# A helical minibinder against the tRNA nuclease HepT

The starting design is a 90-residue minibinder that lays two helices across the tRNA nuclease HepT from Aphanizomenon flos-aquae. All structures and outcomes here are computed, with nothing measured at the bench.

Target sequence: MTNIEPVIIETRLELIGRYLDHLKKFENISLDDYLSSFEQQLITERLLQLITQAAIDINDHILSKLKSGKSYTNFEAFIELGKYQILTPELAKQIAPSSGLRNRLVHEYDDIDPNQVFMAISFALQQYPLYVRQINSYLITLEEEND

Starting design: HLSGSEREELEELKEEQREEVAEQREETAEYFTEYLGLILARAARDNEAAGGDPEKLARAIAKLIKAFMTFFGDAMDEYDKMFDEIDAME

Co-folded model of the target and the binder:
């Protein structure tokens, strides 16, 4: 039974990887420097929004094929991938709060707290490389099952 | 319509799911506590490298704790929604 389209997932993993490469340029910025630069705030906000959206889209694609007809919040989708062991349960619980950040970046655009975005830079650089590796490992197992 | 034994099975299922969500919530909170510690330690190191002004460090810590509480609150609200969903199961 083939329901998951690897190309949809692979395309988004490549985008996440590229966005993480750009986000890494801000890895060692101090809070004072970050708060002083509106330009750096806008760049990191956009990168984080794009990273989290791409991950949410991957999660939705996978779960729509595994559990047709069930609706998940963005947070629940991360947790559910942990239950399927597509993500480790530990990573799933650690990365699920990204859904809250993405929600604020999309819906509270004019009232974003730059201190929260600053914290999220290190968070994303720690968690999303693991997410990419684990989803990529899942795709490899799908290729073997299609034998 | 549920029989007496079916109702008892439903309540056992709900309790099992509440325990699972409670464990997930606790593990998330533990991770966030460790994460906050790492961020504050980094702020302290950055402050020391910049001259070690204690009032500047205190203000940075306050900003980071406030931002952390927003992040933490969002995650805990998601777990509260999951408990509400369990309680609403019939």
């Amino acid at each position: 039974m083939t329901n998951i389209e690897p190309v949809i997932i692979e395309t988004r993993l490549e985008l996440i990887g590229r966005y993480l490469d750009h986000l890494k340029k801000f890895e060692n910025i101090s809070l004072d420097d970050y708060l002083s630069s509106f330009e750096q705030q806008l760049i990191t906000e956009r990168l984080l929004q794009l990273i989290t959206q791409a991950a949410i889209d991957i999660n939705d694609h996978i779960l729509s094929k595994l559990k047709s007809g069930k609706s998940y919040t963005n947070f629940e989708a991360f947790i559910e991938l942990g239950k399927y062991q597509i993500l480790t349960p530990e990573l799933a619980k650690q990365i699920a709060p990204s859904s809250g950040l993405r929600n604020r970046l999309v819906h509270e655009y004019d009232d974003i707290d730059p201190n929260q975005v600053f914290m999220a830079i290190s968070f994303a650089l720690q968690q999303y490389p693991l997410y990419v590796r684990q989803i990529n490992s899942y795709l490899i197992t799908l290729e073997e099952e299609n034998d | 319509h549920l029989s007496g034994s079916e109702r008892e099975e439903l309540e056992e299922l709900k309790e099992e799911q509440r325990e699972e969500v409670a464990e997930q919530r606790e593990e998330t909170a533990e991770y966030f506590t460790e994460y906050l510690g790492l961020i504050l330690a980094r702020a302290a190191r950055d402050n020391e490298a910049a001259g070690g002004d204690p009032e500047k460090l205190a203000r940075a810590i306050a900003k980071l704790i406030k931002a952390f509480m927003t992040f933490f609150g969002d995650a805990m609200d998601e777990y509260d929604k999951m408990f509400d969903e369990i309680d609403a199961m019939e």

The binder's first helix runs from salt bridges with target Lys83 and Lys93, past target Phe123, to the loop around target Ile29. The second returns over target Leu31, Met119 and Pro97 and ends near target Phe75 and Glu76. Every substitution is in the binder and is compared with the reference, the best design so far.

## The middle of the interface

Step 1 changes phenylalanine 32 to methionine and alanine 67 to methionine. Phe32 rests on target Pro97, and Ala67 on target Asn115 and Gln116. If this pair is tested, it should come out behind the reference, so it is dropped. Both methionines keep those contacts, and Met67 adds target Asp113. Binder Tyr31 loses its hydrogen bond to target Gln126, possibly reflecting a shifted fit, but neither substitution can be singled out.

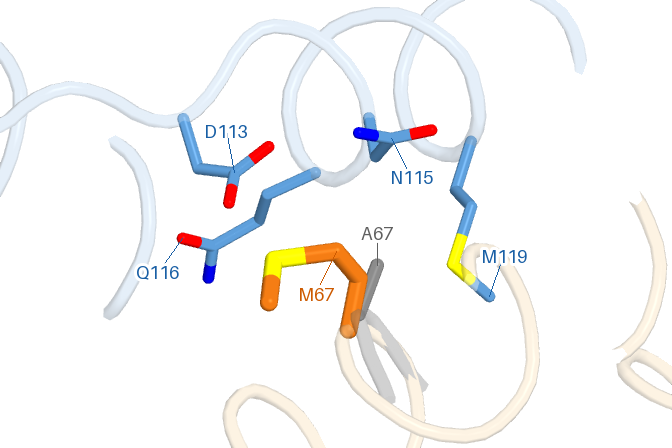
Alanine 67 to methionine near target Asp113, Asn115 and Gln116, with the old side chain gray, the new one orange and target residues blue. The close-ups each come from a single predicted structure, whose polar contacts are dashed; the discussion ignores those that don't recur across predictions.

Step 2 changes isoleucine 39 to glutamine and threonine 70 to leucine. Ile39 only grazes target Met119 and Ser122, as Thr70 does target Arg104 and Gln116. My read on the prediction: probably a gain in affinity, and both enter the reference. Gln39 settles against target Met119, and Leu70 against target Asp113 and Gln116. The longer side chains may close gaps, though their separate shares are unknown.

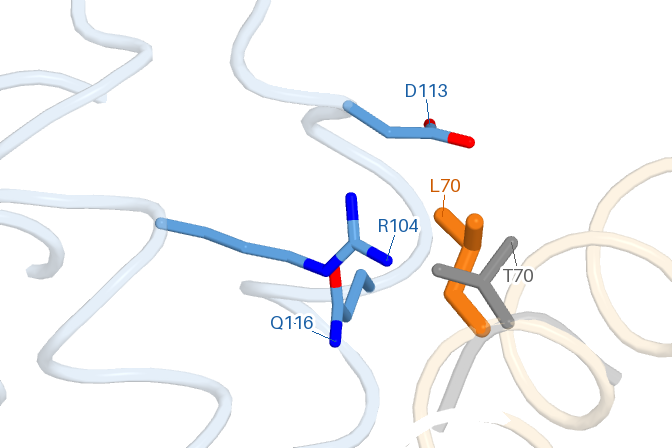
Threonine 70 to leucine, with target Arg104, Asp113 and Gln116.

## Toward the ends of the interface

Step 3 changes lysine 63, which lies against target Leu35 and Asn115, to glycine. In this variant, predicted recognition of the target is better, and it becomes the reference. Gly63 hardly reaches target Asn115, and binder Leu64 leaves target Phe118, so the contacts do not explain the gain.

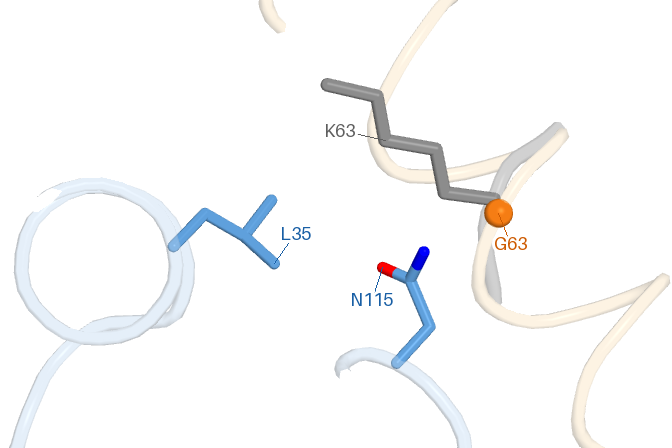
Lysine 63 to glycine, with target Leu35 and Asn115.

Step 4 changes alanine 43 to valine and glutamate 85 to lysine. Ala43 has no lasting target contact, while Glu85 sits near the like charge of target Glu76. Computed affinity turns out slightly higher, and both are kept. Val43 meets target Leu31, and Lys85 forms a salt bridge with target Glu76. The added hydrophobic contact, the switch from repulsion to attraction, or both could account for the small gain.

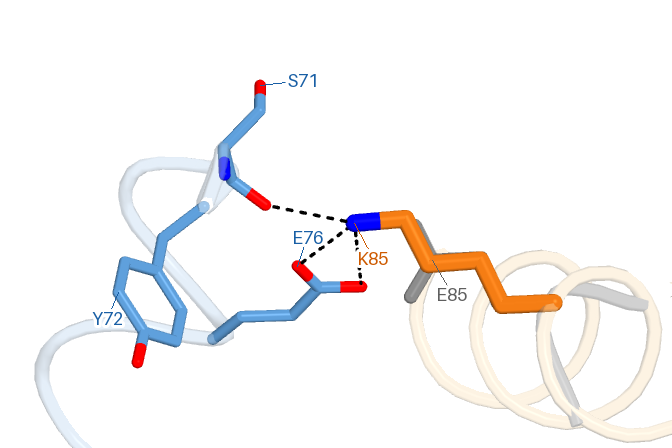
Glutamate 85 to lysine, with target Ser71, Tyr72 and Glu76.

## Around target Phe118 and Met119

Step 5 changes leucine 64 to methionine and phenylalanine 71 to leucine. Leu64 contacts target Leu31 and Met119, and Phe71 contacts target Leu101, Gln116 and Ala120. If tested, this variant should come out about level with the reference, which stays. Met64 adds target Phe118, while the smaller Leu71 only skims the surface. A gain and a loss may cancel, or neither may matter much.

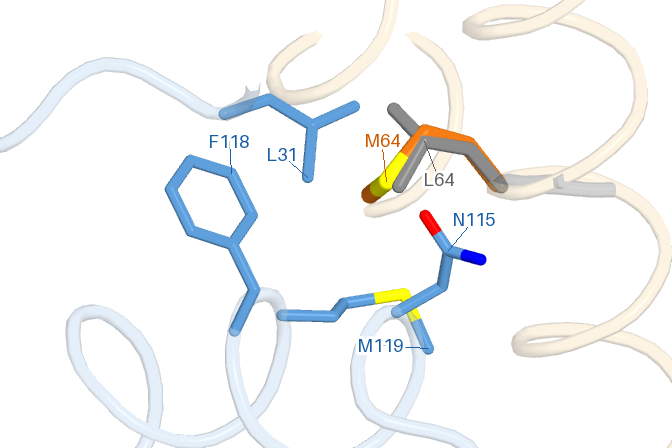
Leucine 64 to methionine, with target Leu31, Phe118 and Met119.

Step 6 changes arginine 42 to histidine. Arg42 hydrogen-bonds to target Ser122 and the backbone of target Glu27 and Ile29, and leans on target Phe118. My read on the model: probably a slight loss in affinity, so arginine stays. His42 makes only glancing contact with target Ile29 and Phe118. It seems too short to bond with the loop, although the cost is small.

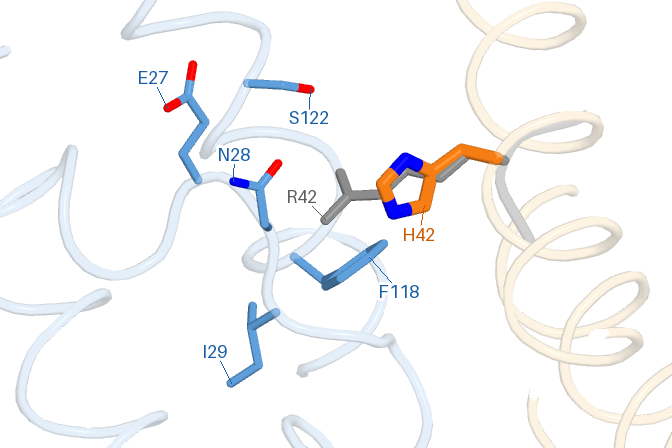
Arginine 42 to histidine, with target Glu27, Ile29, Phe118 and Ser122.

Step 7 changes glutamine 39 to asparagine and phenylalanine 71 to valine. Gln39 lies on target Met119, and Phe71 on target Leu101, Gln116 and Ala120. In this variant, modelled recognition is poorer, and neither is kept. Asn39 still touches target Met119, but Val71 retains only target Gln116. Shortening both side chains may loosen the fit, and both new residues are also less suited to a helix.

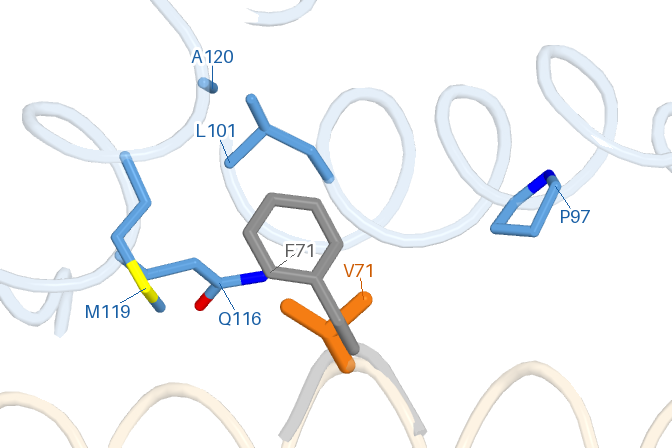
Phenylalanine 71 to valine, with target Leu101, Gln116 and Ala120.

## Around target Lys93 and Pro97

Step 8 changes tyrosine 31, phenylalanine 32 and glutamate 78 each to isoleucine. Tyr31 contacts target Gln94 and Phe123 and hydrogen-bonds to target Gln126 and Gln127. Phe32 covers target Pro97 and Phe123, while Glu78 bonds to target Thr73 and rests on target Phe75. Predicted affinity turns out far lower, and the set is dropped. The binder can no longer be placed reliably, so its new contacts are unknown. Losing the neighboring aromatic rings is a plausible cause, but the change at 78 may contribute.

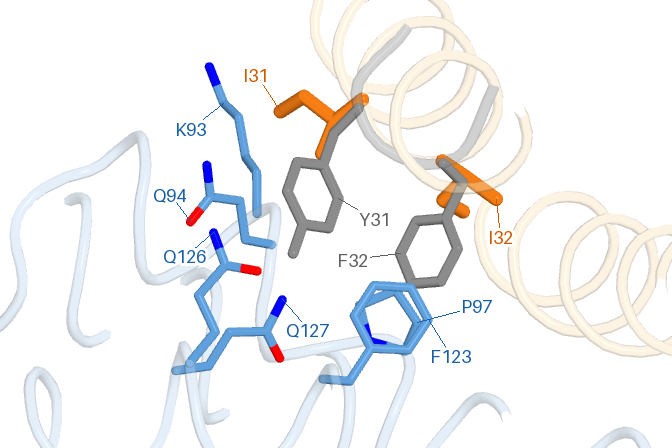
Tyrosine 31 and phenylalanine 32 to isoleucine, with target Gln94, Pro97, Phe123 and Gln126.

Step 9 changes glutamine 24 to tryptophan and aspartate 74 to serine. Gln24 touches target Lys93, and Asp74 sits on target Gly100 while forming a salt bridge with target Arg104. If this pair is tested, it should fall behind the reference, so it is set aside. Trp24 spreads over target Ile79, Gly82, Pro89, Ala92 and Lys93, but Ser74 scarcely reaches target Arg104. The lost salt bridge may outweigh the new packing, or the bulky ring may itself disturb the fit.

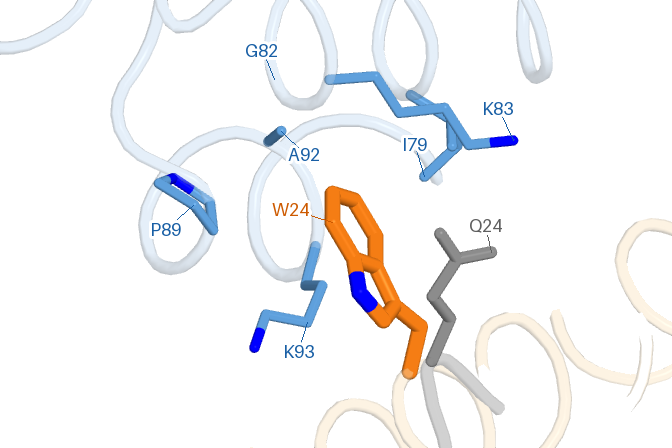
Glutamine 24 to tryptophan, with target Ile79, Pro89, Ala92 and Lys93.

## From target Phe123 to the Ile29 loop

Step 10 changes tyrosine 35 to methionine and arginine 42 to glutamine. Tyr35 lies along target Met119, Ser122 and Phe123, bonding to the backbone there, and Arg42 links the target loop to target Phe118 and Ser122. My read on the prediction: probably no real difference, and the reference stands. Met35 keeps only target Phe123, and Gln42 has no stable partner. Binder Gln39 gains hydrogen bonds to target Ser122 and the Met119 backbone, which may compensate.

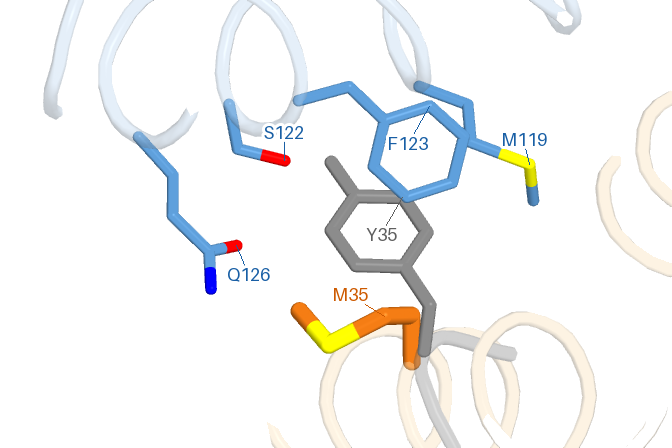
Tyrosine 35 to methionine, with target Met119, Ser122 and Phe123.

Step 11 changes aspartate 46, which rests on target Ser30, to phenylalanine. In this variant, predicted recognition is far poorer, so aspartate stays. Phe46 touches target Asn28, Ile29, Ser30 and Phe118, yet farther along the helix binder Thr28 and Tyr31 lose hydrogen bonds and binder Phe32 leaves target Phe123. Fitting a large ring against the loop may push the helix out of position.

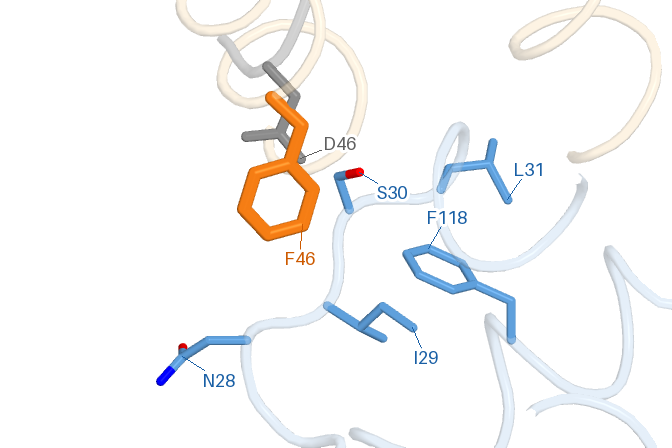
Aspartate 46 to phenylalanine, with target Asn28, Ile29, Ser30 and Phe118.

## Along the target helix from Gln116 to Gln126

Step 12 changes isoleucine 61 to methionine, lysine 66 to isoleucine and phenylalanine 71 to methionine. Ile61 has no regular target partner, Lys66 brushes target Asp113, and Phe71 contacts target Leu101, Gln116 and Ala120. Computed affinity turns out lower, and the reference is unchanged. Met61 and Ile66 make no lasting contact, and Met71 keeps only target Gln116. Reduced packing or the loss of a positive charge near target Asp113 could be responsible.

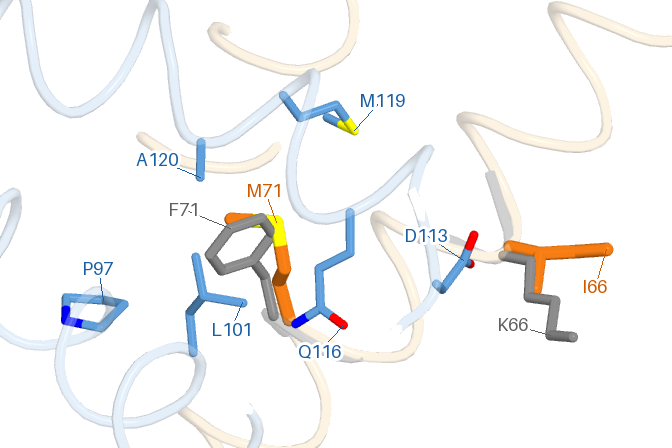
Phenylalanine 71 to methionine and lysine 66 to isoleucine, with target Leu101, Asp113, Gln116 and Ala120.

Step 13 changes tyrosine 35 to glutamine, leucine 70 back to threonine and phenylalanine 71 to methionine. Tyr35 lies along target Met119, Ser122 and Phe123, Leu70 on target Arg104 and Gln116, and Phe71 on target Leu101, Gln116 and Ala120. If tested, this set should come out ahead, and it becomes the reference. Gln35 rests on target Phe123 and hydrogen-bonds to target Gln126, Thr70 keeps target Arg104, and Met71 makes only light contacts. The new hydrogen bond may help, but no substitution is isolated. Met71 also appears in step 12, so the accompanying changes seem to matter.

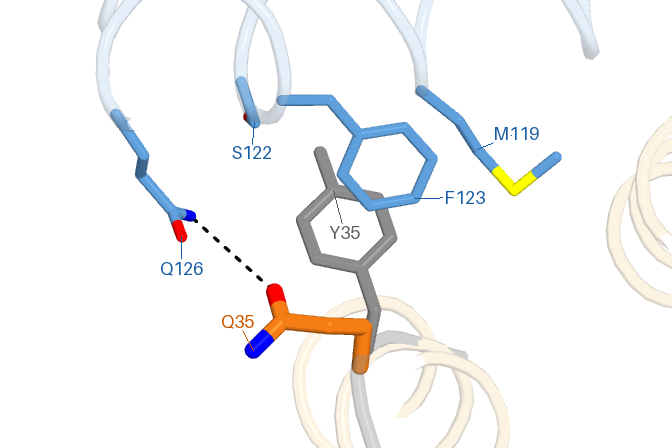
Tyrosine 35 to glutamine, with target Met119, Phe123 and Gln126.

Step 14 changes glycine 4 to arginine, glutamate 27 to aspartate and glutamine 35 to methionine. Gly4 has no consistent target contact, Glu27 pairs with target Lys93, and Gln35 engages target Phe123 and Gln126. My read on the model: probably no real difference, so none is kept. Arg4 finds no partner, Asp27 preserves the salt bridge, and Met35 touches target Phe123 without bonding to Gln126. That bond therefore looks dispensable, or is offset as binder Tyr31 regains its bond to target Gln127.

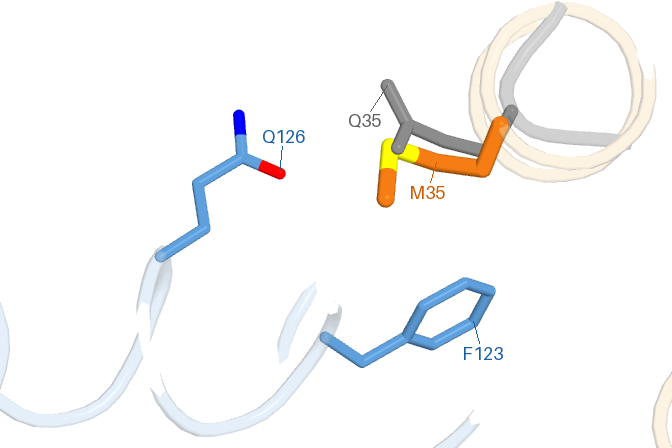
Glutamine 35 to methionine, with target Phe123 and Gln126.

## The whole interface

The best design overall comes from step 13. It differs from the start by Gln35, Gln39, Val43, Gly63, Met71 and Lys85, and is predicted to bind far better, with a confidently modelled interface.

Final design: HLSGSEREELEELKEEQREEVAEQREETAEYFTEQLGLQLARVARDNEAAGGDPEKLARAIAGLIKAFMTMFGDAMDEYDKMFDKIDAME

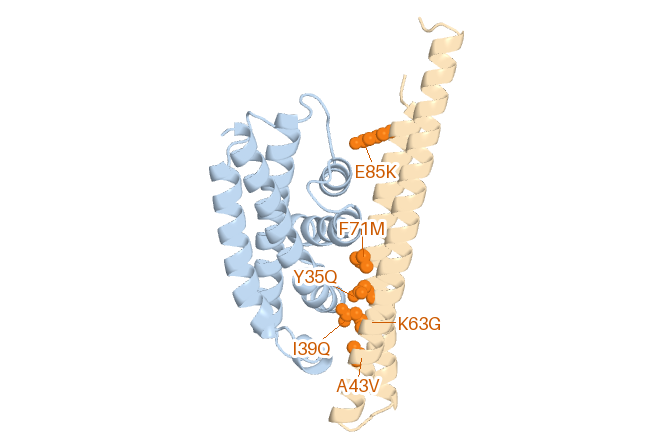
The final complex, with the target pale blue, the binder pale orange and side chains that differ from the start as orange spheres.

The predictions favor a binder with a hydrophobic center: Tyr31 and Phe32 over target Gln94, Pro97 and Phe123, and Val43 and Leu64 against target Leu31. Binder Tyr79 and Met82 cover target Phe75, though neither is varied. Complementary charges surround these contacts, with acidic binder residues at 20, 27 and 74 facing target Lys83, Lys93 and Arg104, and lysine at 85 facing target Glu76.

Single substitutions in the binder favor glycine over lysine at 63, aspartate over phenylalanine at 46 and, slightly, arginine over histidine at 42. Grouped ones give less direct support for glutamine at 39 and glutamine or methionine at 35, while 71 accepts phenylalanine, leucine or methionine in suitable combinations.

The predictions argue against a bulky ring at binder position 46. They also disfavor the combinations that remove the aromatics at 31 and 32, shorten both 39 and 71, or give up the salt bridge at 74. A side chain that touches more of this target does not by itself promise better predicted binding.